# A minibinder against a CBM11 domain-containing protein

Target sequence: MKSADGWMKDGNPEQYEIGIDDSTVHNASPSLAIRFNSDDEPAGFAAAFQNLEARKFLDKRLRMTAFVKTEQVDGAGLWMRVDGPNEDQPLAFDNMFTRQIKNTTDWKRYEVVLDIPARATGISYGALLNGKGQVWVADFNFEEVGNDVATTVKKPRKTATRSA

Starting binder sequence: SKDKYAINLAVQYWPNYLYYEYTPEEIKKDMKDILDNIYKEDSKKLEEVVDNFVEVVLLTYKLEDQGYSVKELREIFEKKIEEFFKK

In silico complex, binder last:
């Protein structure tokens, strides 16, 4: 794997290798790869992410899509987080925790759809791998959509309303 | 260790239950499915861990109603989850 320049790391990345894989491609695009790389049992997850400016999407519904391939994963997924003025309290997020990609799967398109509140200050997005295996992600795409496209999260609790 | 892995996943996923609407039954089912691989040969331990997770999530709902901030709730959640494994 080549260095994943432009991708930041999160979670417990010590047990993982994160990089760009030129040999596993989707539509000729190199992929971001996260691979469990330890002789020890997994103790968590690793994530890779980039920042997206929120300015274009304020008060809009944002659909993120990407293609994902997995090999023997315990759980993998896309994620997106919408940040506001309070660094300790994101405004919205989805990490696919109830719809994790498991085992070995070929390239498929997945989505995360979130509303971007007017007071959003930034957006983070990427992929994660829980436990063992390897995940590849390619062709991130961001599209403003209408309310006819459902968000990928459940109804917000009053906590999310207070945060807004 | 298995317990450290479970703690890290619990901390990773707790905010979903604070931000979005889930029933206690859904929380239990979700966490059992997520933690099953960690405790797959010890169903009694799995049930105990999941039951404790649900109990602490419900505690954070009660504290939220009393005016605790998200930051305070996170600190309490982390402390309570860690305490369960230090018995």
């Amino acid at each position: 794997m080549k260095s994943a320049d432009g991708w930041m790391k999160d979670g417990n990345p010590e047990q993982y290798e994160i990089g760009i894989d030129d040999s596993t491609v989707h539509n000729a695009s190199p992929s971001l790869a996260i691979r469990f790389n330890s002789d020890d049992e997994p103790a968590g997850f690793a994530a890779a992410f980039q920042n997206l400016e929120a300015r274009k999407f304020l008060d809009k519904r944002l659909r993120m899509t990407a293609f994902v391939k997995t090999e023997q994963v315990d759980g993998a997924g896309l994620w997106m987080r919408v940040d506001g003025p309070n660094e300790d309290q994101p405004l919205a997020f989805d990490n696919m925790f109830t719809r994790q990609i498991k085992n070995t799967t070929d390239w498929k398109r997945y989505e995360v759809v979130l509303d971007i509140p007017a007071r959003a200050t930034g957006i983070s997005y990427g992929a994660l791998l829980n436990g063992k295996g390897q995940v590849w992600v390619a062709d991130f795409n961001f599209e403003e959509v209408g309310n006819d496209v459902a968000t990928t999260v459940k109804k917000p609790r009053k906590t999310a309303t207070r945060s807004a | 260790s298995k317990d450290k892995y479970a703690i890290n996943l619990a901390v990773q996923y707790w905010p979903n239950y604070l931000y979005y609407e889930y029933t206690p039954e859904e929380i239990k089912k979700d966490m059992k499915d997520i933690l099953d691989n960690i405790y797959k040969e010890d169903s009694k331990k799995l049930e105990e861990v999941v039951d404790n997770f649900v109990e602490v999530v419900l505690l954070t709902y009660k504290l939220e109603d009393q005016g605790y901030s998200v930051k305070e709730l996170r600190e309490i959640f982390e402390k309570k989850i860690e305490e369960f494994f230090k018995k």

The target is a CBM11 domain-containing protein from the Cyanobacteriota/Melainabacteria group, or possibly one domain of it. The site includes the target's aromatic F45, F93 and F97, a loop at P42 to G44, and a basic stretch from K154 to K158. The 87-residue helical binder lays helix 1 across the loop and the aromatics. The binder's following loop and acidic residues on helices 2 and 3 meet the basic stretch.

All structures and binding changes here come from computational prediction, not measurement. Each round makes one substitution in the reference, the best design so far.

## Helix 1 and the contacts around the basic stretch

Round 1 is E to A at position 64, in helix 3. The glutamate forms a salt bridge with target R157 and a hydrogen bond with target T159. Predicted binding strength seems level with the reference. The alanine only grazes T159, but binder D65 picks up a hydrogen bond to that threonine, which may offset the loss.

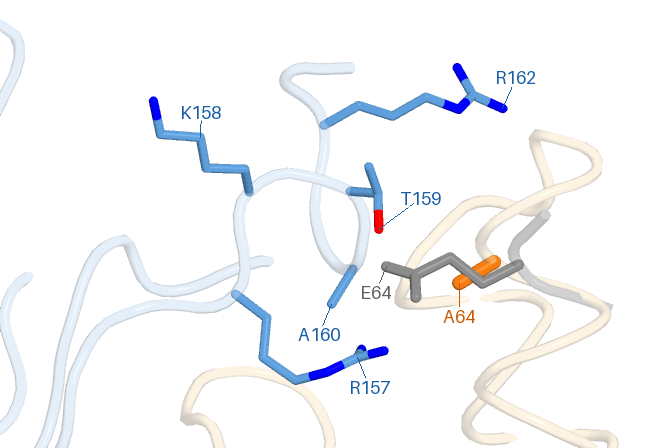
E to A at position 64 near target R157 and T159, with the old side chain gray, the new one orange and target residues blue. Here and below, any dashes link polar atoms that lie close in one sampled model; the discussion ignores those that don't recur across predictions.

Round 2 is Y to L at position 17, where the helix 1 tyrosine rests against target F97. Judged against the reference, the modelled hold is neither firmer nor looser. The leucine leaves F97, as do binder N16 and Y22, but binder L9 now reaches that ring and perhaps compensates.

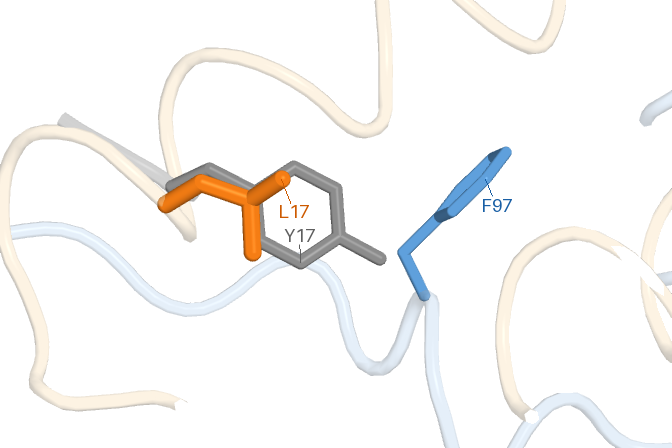
Y to L at position 17, with target F97.

Round 3 is Y to R at position 5. This helix 1 tyrosine lies along target P42 to G44 and hydrogen-bonds to the backbone of target G131. The swap is expected to leave an equally good binder. Arginine keeps only the P42 contact, suggesting that the tyrosine's other contacts add little.

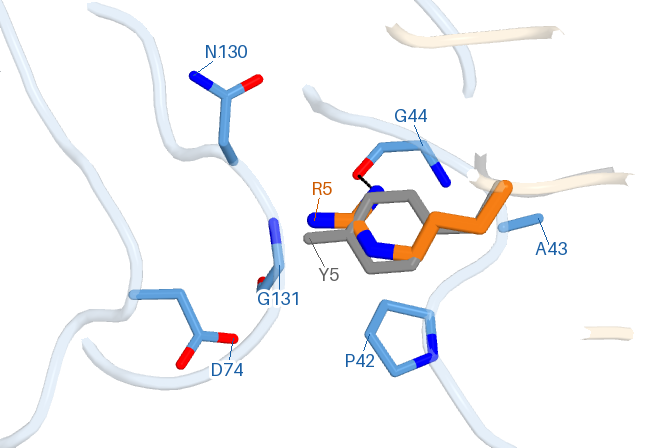
Y to R at position 5, with target P42, A43, G44 and G131.

Round 4 changes the binder by Y to I at position 17, again replacing the ring that meets target F97. The predicted result is impaired binding. Isoleucine loses F97, and hydrogen bonds from binder Y13 to target N130 and from binder Y19 to the target P90 backbone disappear. Its beta branching may suit the helix less well than leucine's shape does.

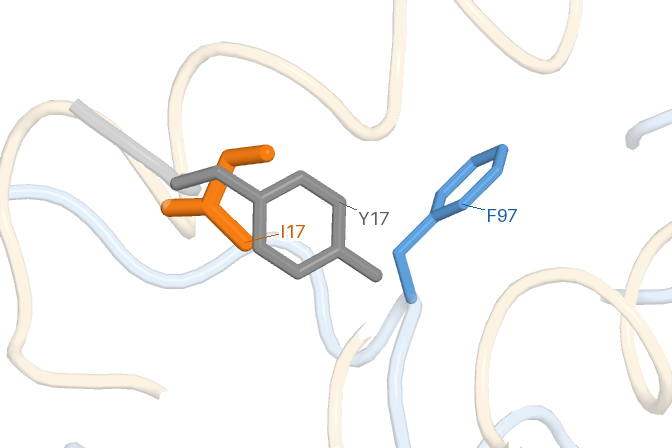
Y to I at position 17, with target F97.

Round 5 is E to Q at position 26, in helix 2, where the glutamate pairs with target K154. Computed binding strength appears unchanged from the reference. Glutamine makes no lasting contact with the target, so this salt bridge probably contributes little.

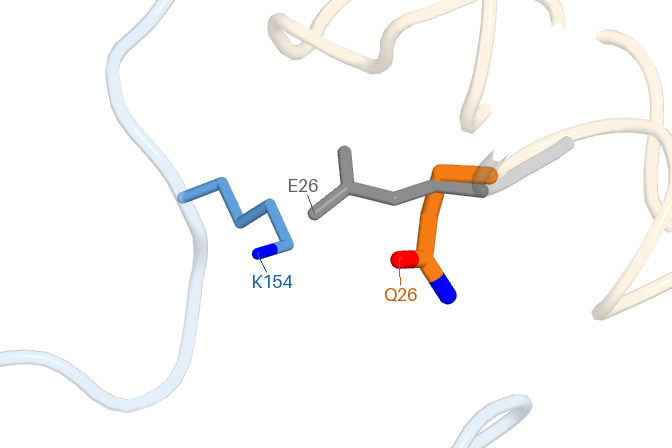
E to Q at position 26, with target K154.

Round 6 is Y to R at position 17, the tyrosine beside target F97. The predicted hold is far looser than the reference's. The arginine sits close to target R157, and binder Y19 loses contact with target F93. Repulsion between the positive charges likely disturbs the surrounding interface.

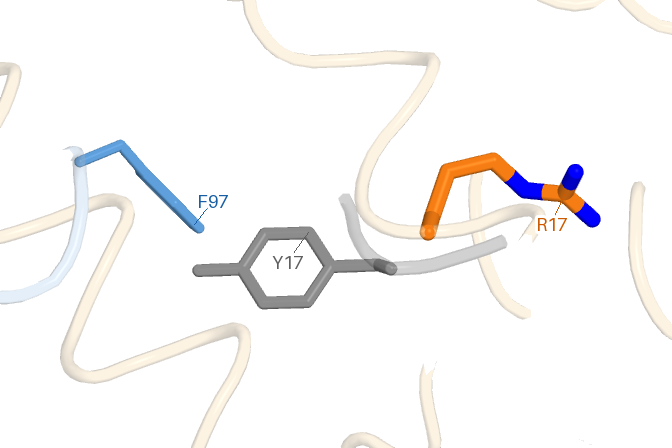
Y to R at position 17, with target F97.

Round 7 is E to R at position 21, in the loop after helix 1. The glutamate lies against target K155 and R157 and shares a backbone hydrogen bond with K155. This swap is predicted to leave a much weaker binder. The variant cannot be placed reliably on the target, so its contacts are unknown, though repulsion from the basic stretch is plausible.

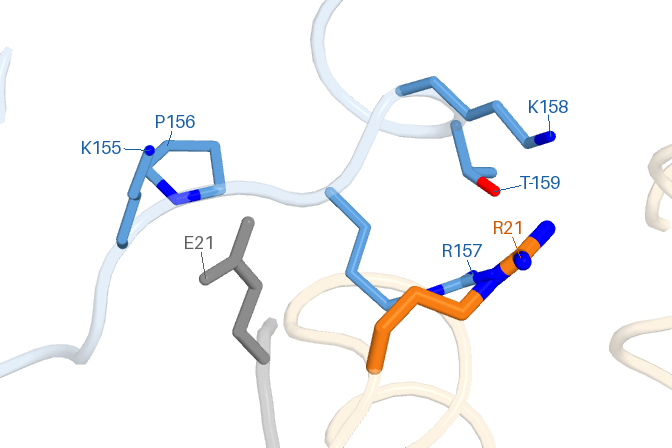
E to R at position 21, overlaid on the reference pose, with target K155 and R157.

Round 8 is N to L at position 16, where the helix 1 asparagine touches target F93 and F97. Modelled binding suffers. Leucine still touches both rings, while binder Y22 shifts from target F97 to T98. The local contacts do not clearly explain the decline.

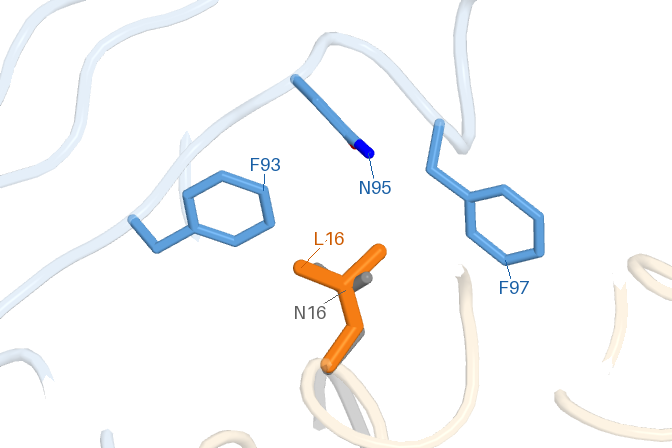
N to L at position 16, with target F93, N95 and F97.

Round 9 is Y to N at position 17, exchanging the ring on target F97 for a small amide. Predicted binding strength is lower than for the reference. Asparagine only brushes target R157, and binder Y13 and Y19 lose the same hydrogen bonds as with isoleucine. Both residues are poorer helix formers than leucine, which could explain their shared result.

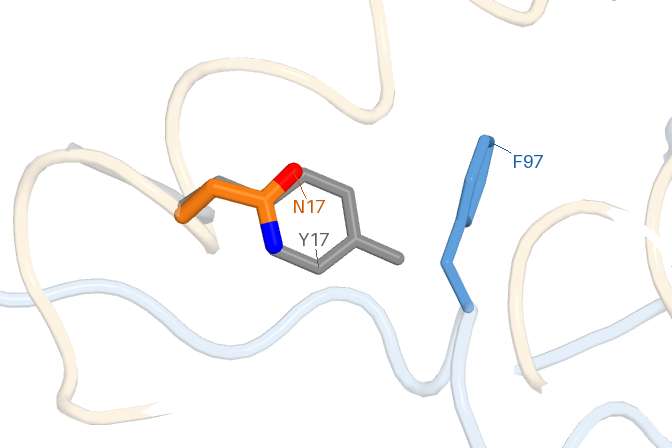
Y to N at position 17, with target F97.

## The patch around target F45 and N130

Round 10 is L to K at position 9, a helix 1 leucine just within reach of target N130. Against the reference, the computed hold is about the same. Lysine hydrogen-bonds to N130, but binder Y5 lifts off target P42 to G44, so gain and loss may cancel.

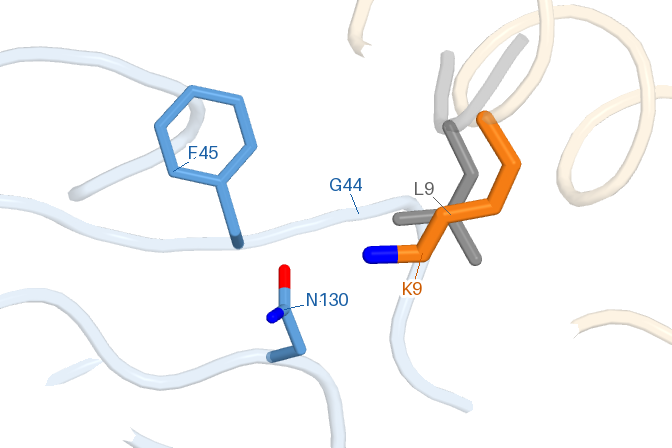
L to K at position 9, with target G44, F45 and N130.

Round 11 is Q to L at position 12, where the helix 1 glutamine sits against target F45. The swap is predicted to give a stronger binder, and this variant replaces the starting design as the reference. Leucine keeps the F45 contact, while binder L9 and Y13 settle against target N130 and N95, respectively. A nonpolar side chain probably suits the phenyl ring better than an amide, which must shed water to sit there.

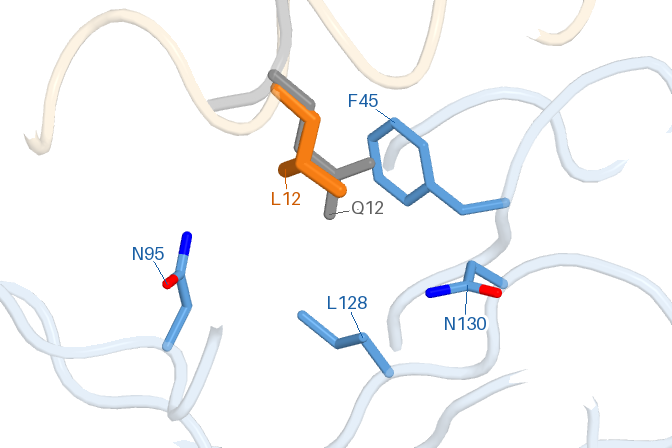
Q to L at position 12, with target F45, N95, L128 and N130.

## Along target K154 to T159

Round 12 is L to V at position 18, near the end of helix 1. The leucine touches target T159, and its backbone hydrogen-bonds to target R157. What follows is a predicted loss of binding. Valine keeps both interactions, so the contacts offer no explanation, although its lower helix propensity may matter.

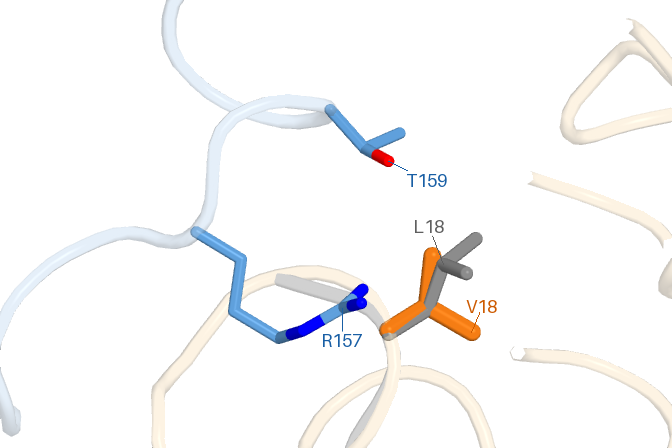
L to V at position 18, with target R157 and T159.

Round 13 repeats E to Q at position 26, the salt-bridge partner of target K154, now with binder L12 present. Modelled binding strength seems level with the reference. Glutamine again finds no steady partner, supporting the idea that this charge is dispensable.

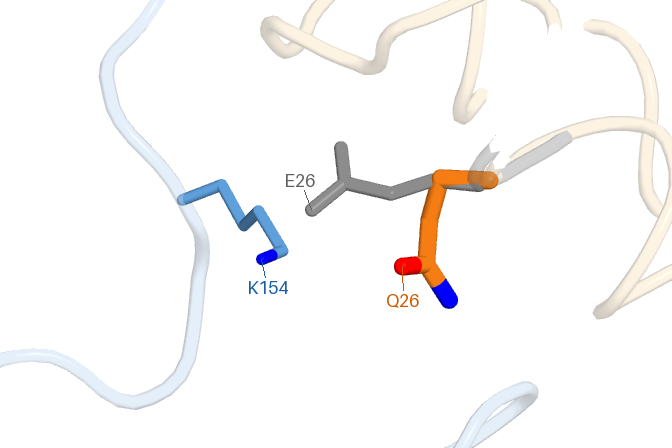
E to Q at position 26, with target K154.

Round 14 is Y to E at position 20. This loop tyrosine nestles among target F93, V153, K154 and P156 and hydrogen-bonds to the F93 backbone. Compared with the reference, the predicted hold is much looser. Glutamate keeps V153 and K154 and bonds to the K154 backbone, but loses F93 and P156. The tyrosine apparently bridges two target segments in a way that an acid cannot, even beside a lysine.

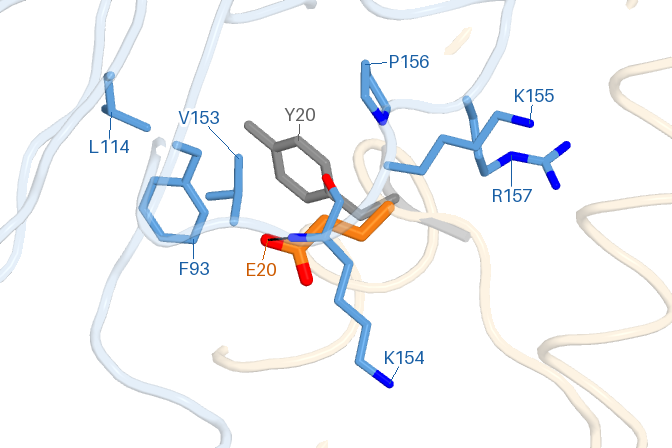
Y to E at position 20, with target F93, V153, K154 and P156.

Round 15 is E to D at position 64, whose glutamate engages target R157 and T159. The shorter acid is expected to make an equally good binder. Aspartate retains the R157 salt bridge and touches T159 without a hydrogen bond. Together with the alanine result, this suggests a tolerant position.

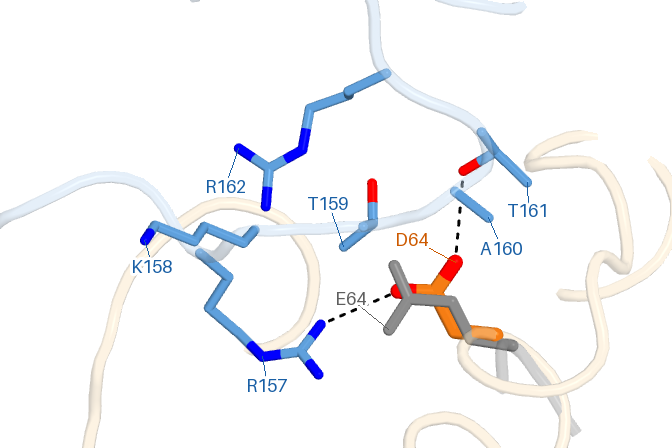
E to D at position 64, with target R157 and T159.

## The face of helix 2

Round 16 is E to Y at position 26, replacing the acid paired with target K154. Predicted binding is severely impaired. Tyrosine only skims target T98 and K154, while binder D33 gains a salt bridge with target K102 and binder K4 leaves target A43. Since glutamine is tolerated, lost charge is an unlikely cause on its own. The bulky ring may instead shift how the binder sits.

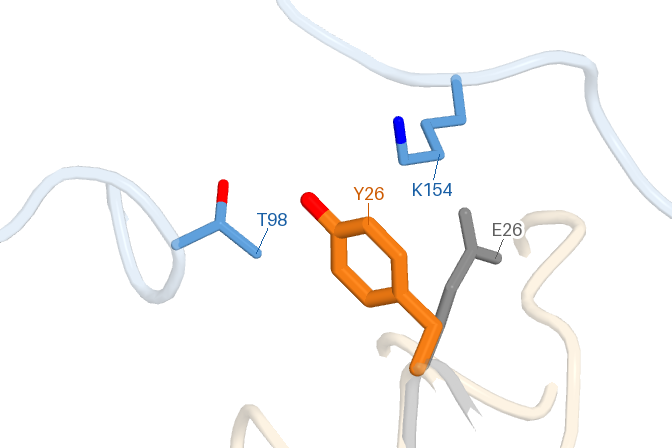
E to Y at position 26, with target T98 and K154.

Round 17 is N to V at position 37, where the asparagine makes only glancing contact with target D74. Computed binding strength is higher than for the reference, and the substitution is kept. Valine rests against D74, and binder L9 gains contact with target F45. Valine cannot pair with the acid's charge, so a better steric fit is the likelier reason.

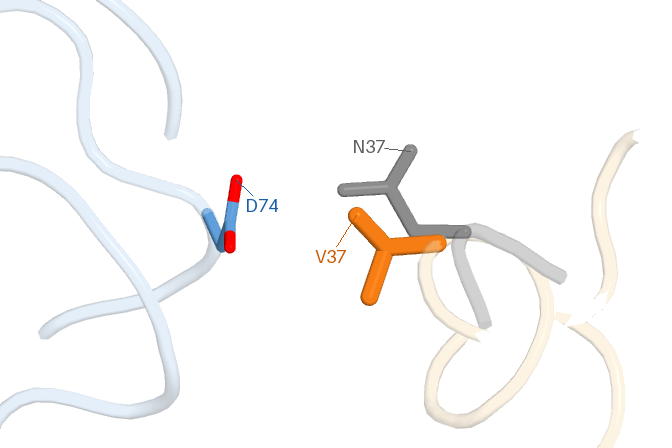
N to V at position 37, with target D74.

## The whole interface

The best design carries Q to L at position 12 and N to V at position 37. It is predicted to bind far better than the starting design, with a confidently modelled interface.

Final binder sequence: SKDKYAINLAVLYWPNYLYYEYTPEEIKKDMKDILDVIYKEDSKKLEEVVDNFVEVVLLTYKLEDQGYSVKELREIFEKKIEEFFKK

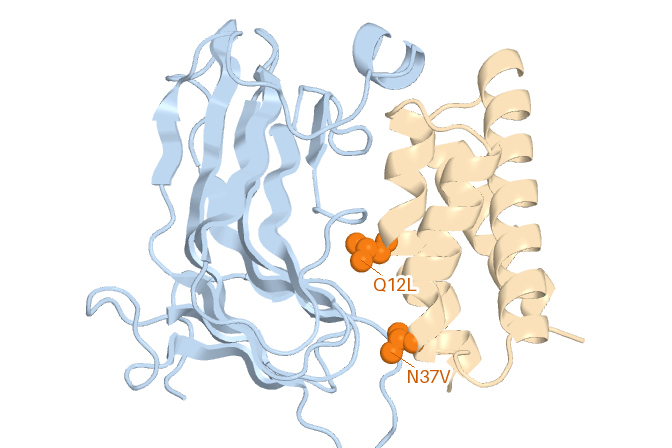
The final complex, with the target pale blue, the binder pale orange and the side chains that differ from the start as orange spheres.

The predictions favor a binder with nonpolar side chains at positions 12 and 37: leucine against target F45 and valine against target D74. Binder positions 16 to 21 appear to carry much of the interface. There the predictions favor tyrosine at 20 to span target F93 and the basic stretch, glutamate over arginine at 21, asparagine over leucine at 16, leucine over valine at 18, and tyrosine or leucine at 17. Binder Y13 and Y19 also make extensive contacts but are untested.

Other binder positions are more forgiving: 5 accepts arginine, 9 lysine, 26 glutamine, and 64 alanine or aspartate. The predictions weigh against isoleucine or asparagine at 17, and most heavily against arginine at 17 or 21, glutamate in place of the ring at 20, and a bulky tyrosine at 26.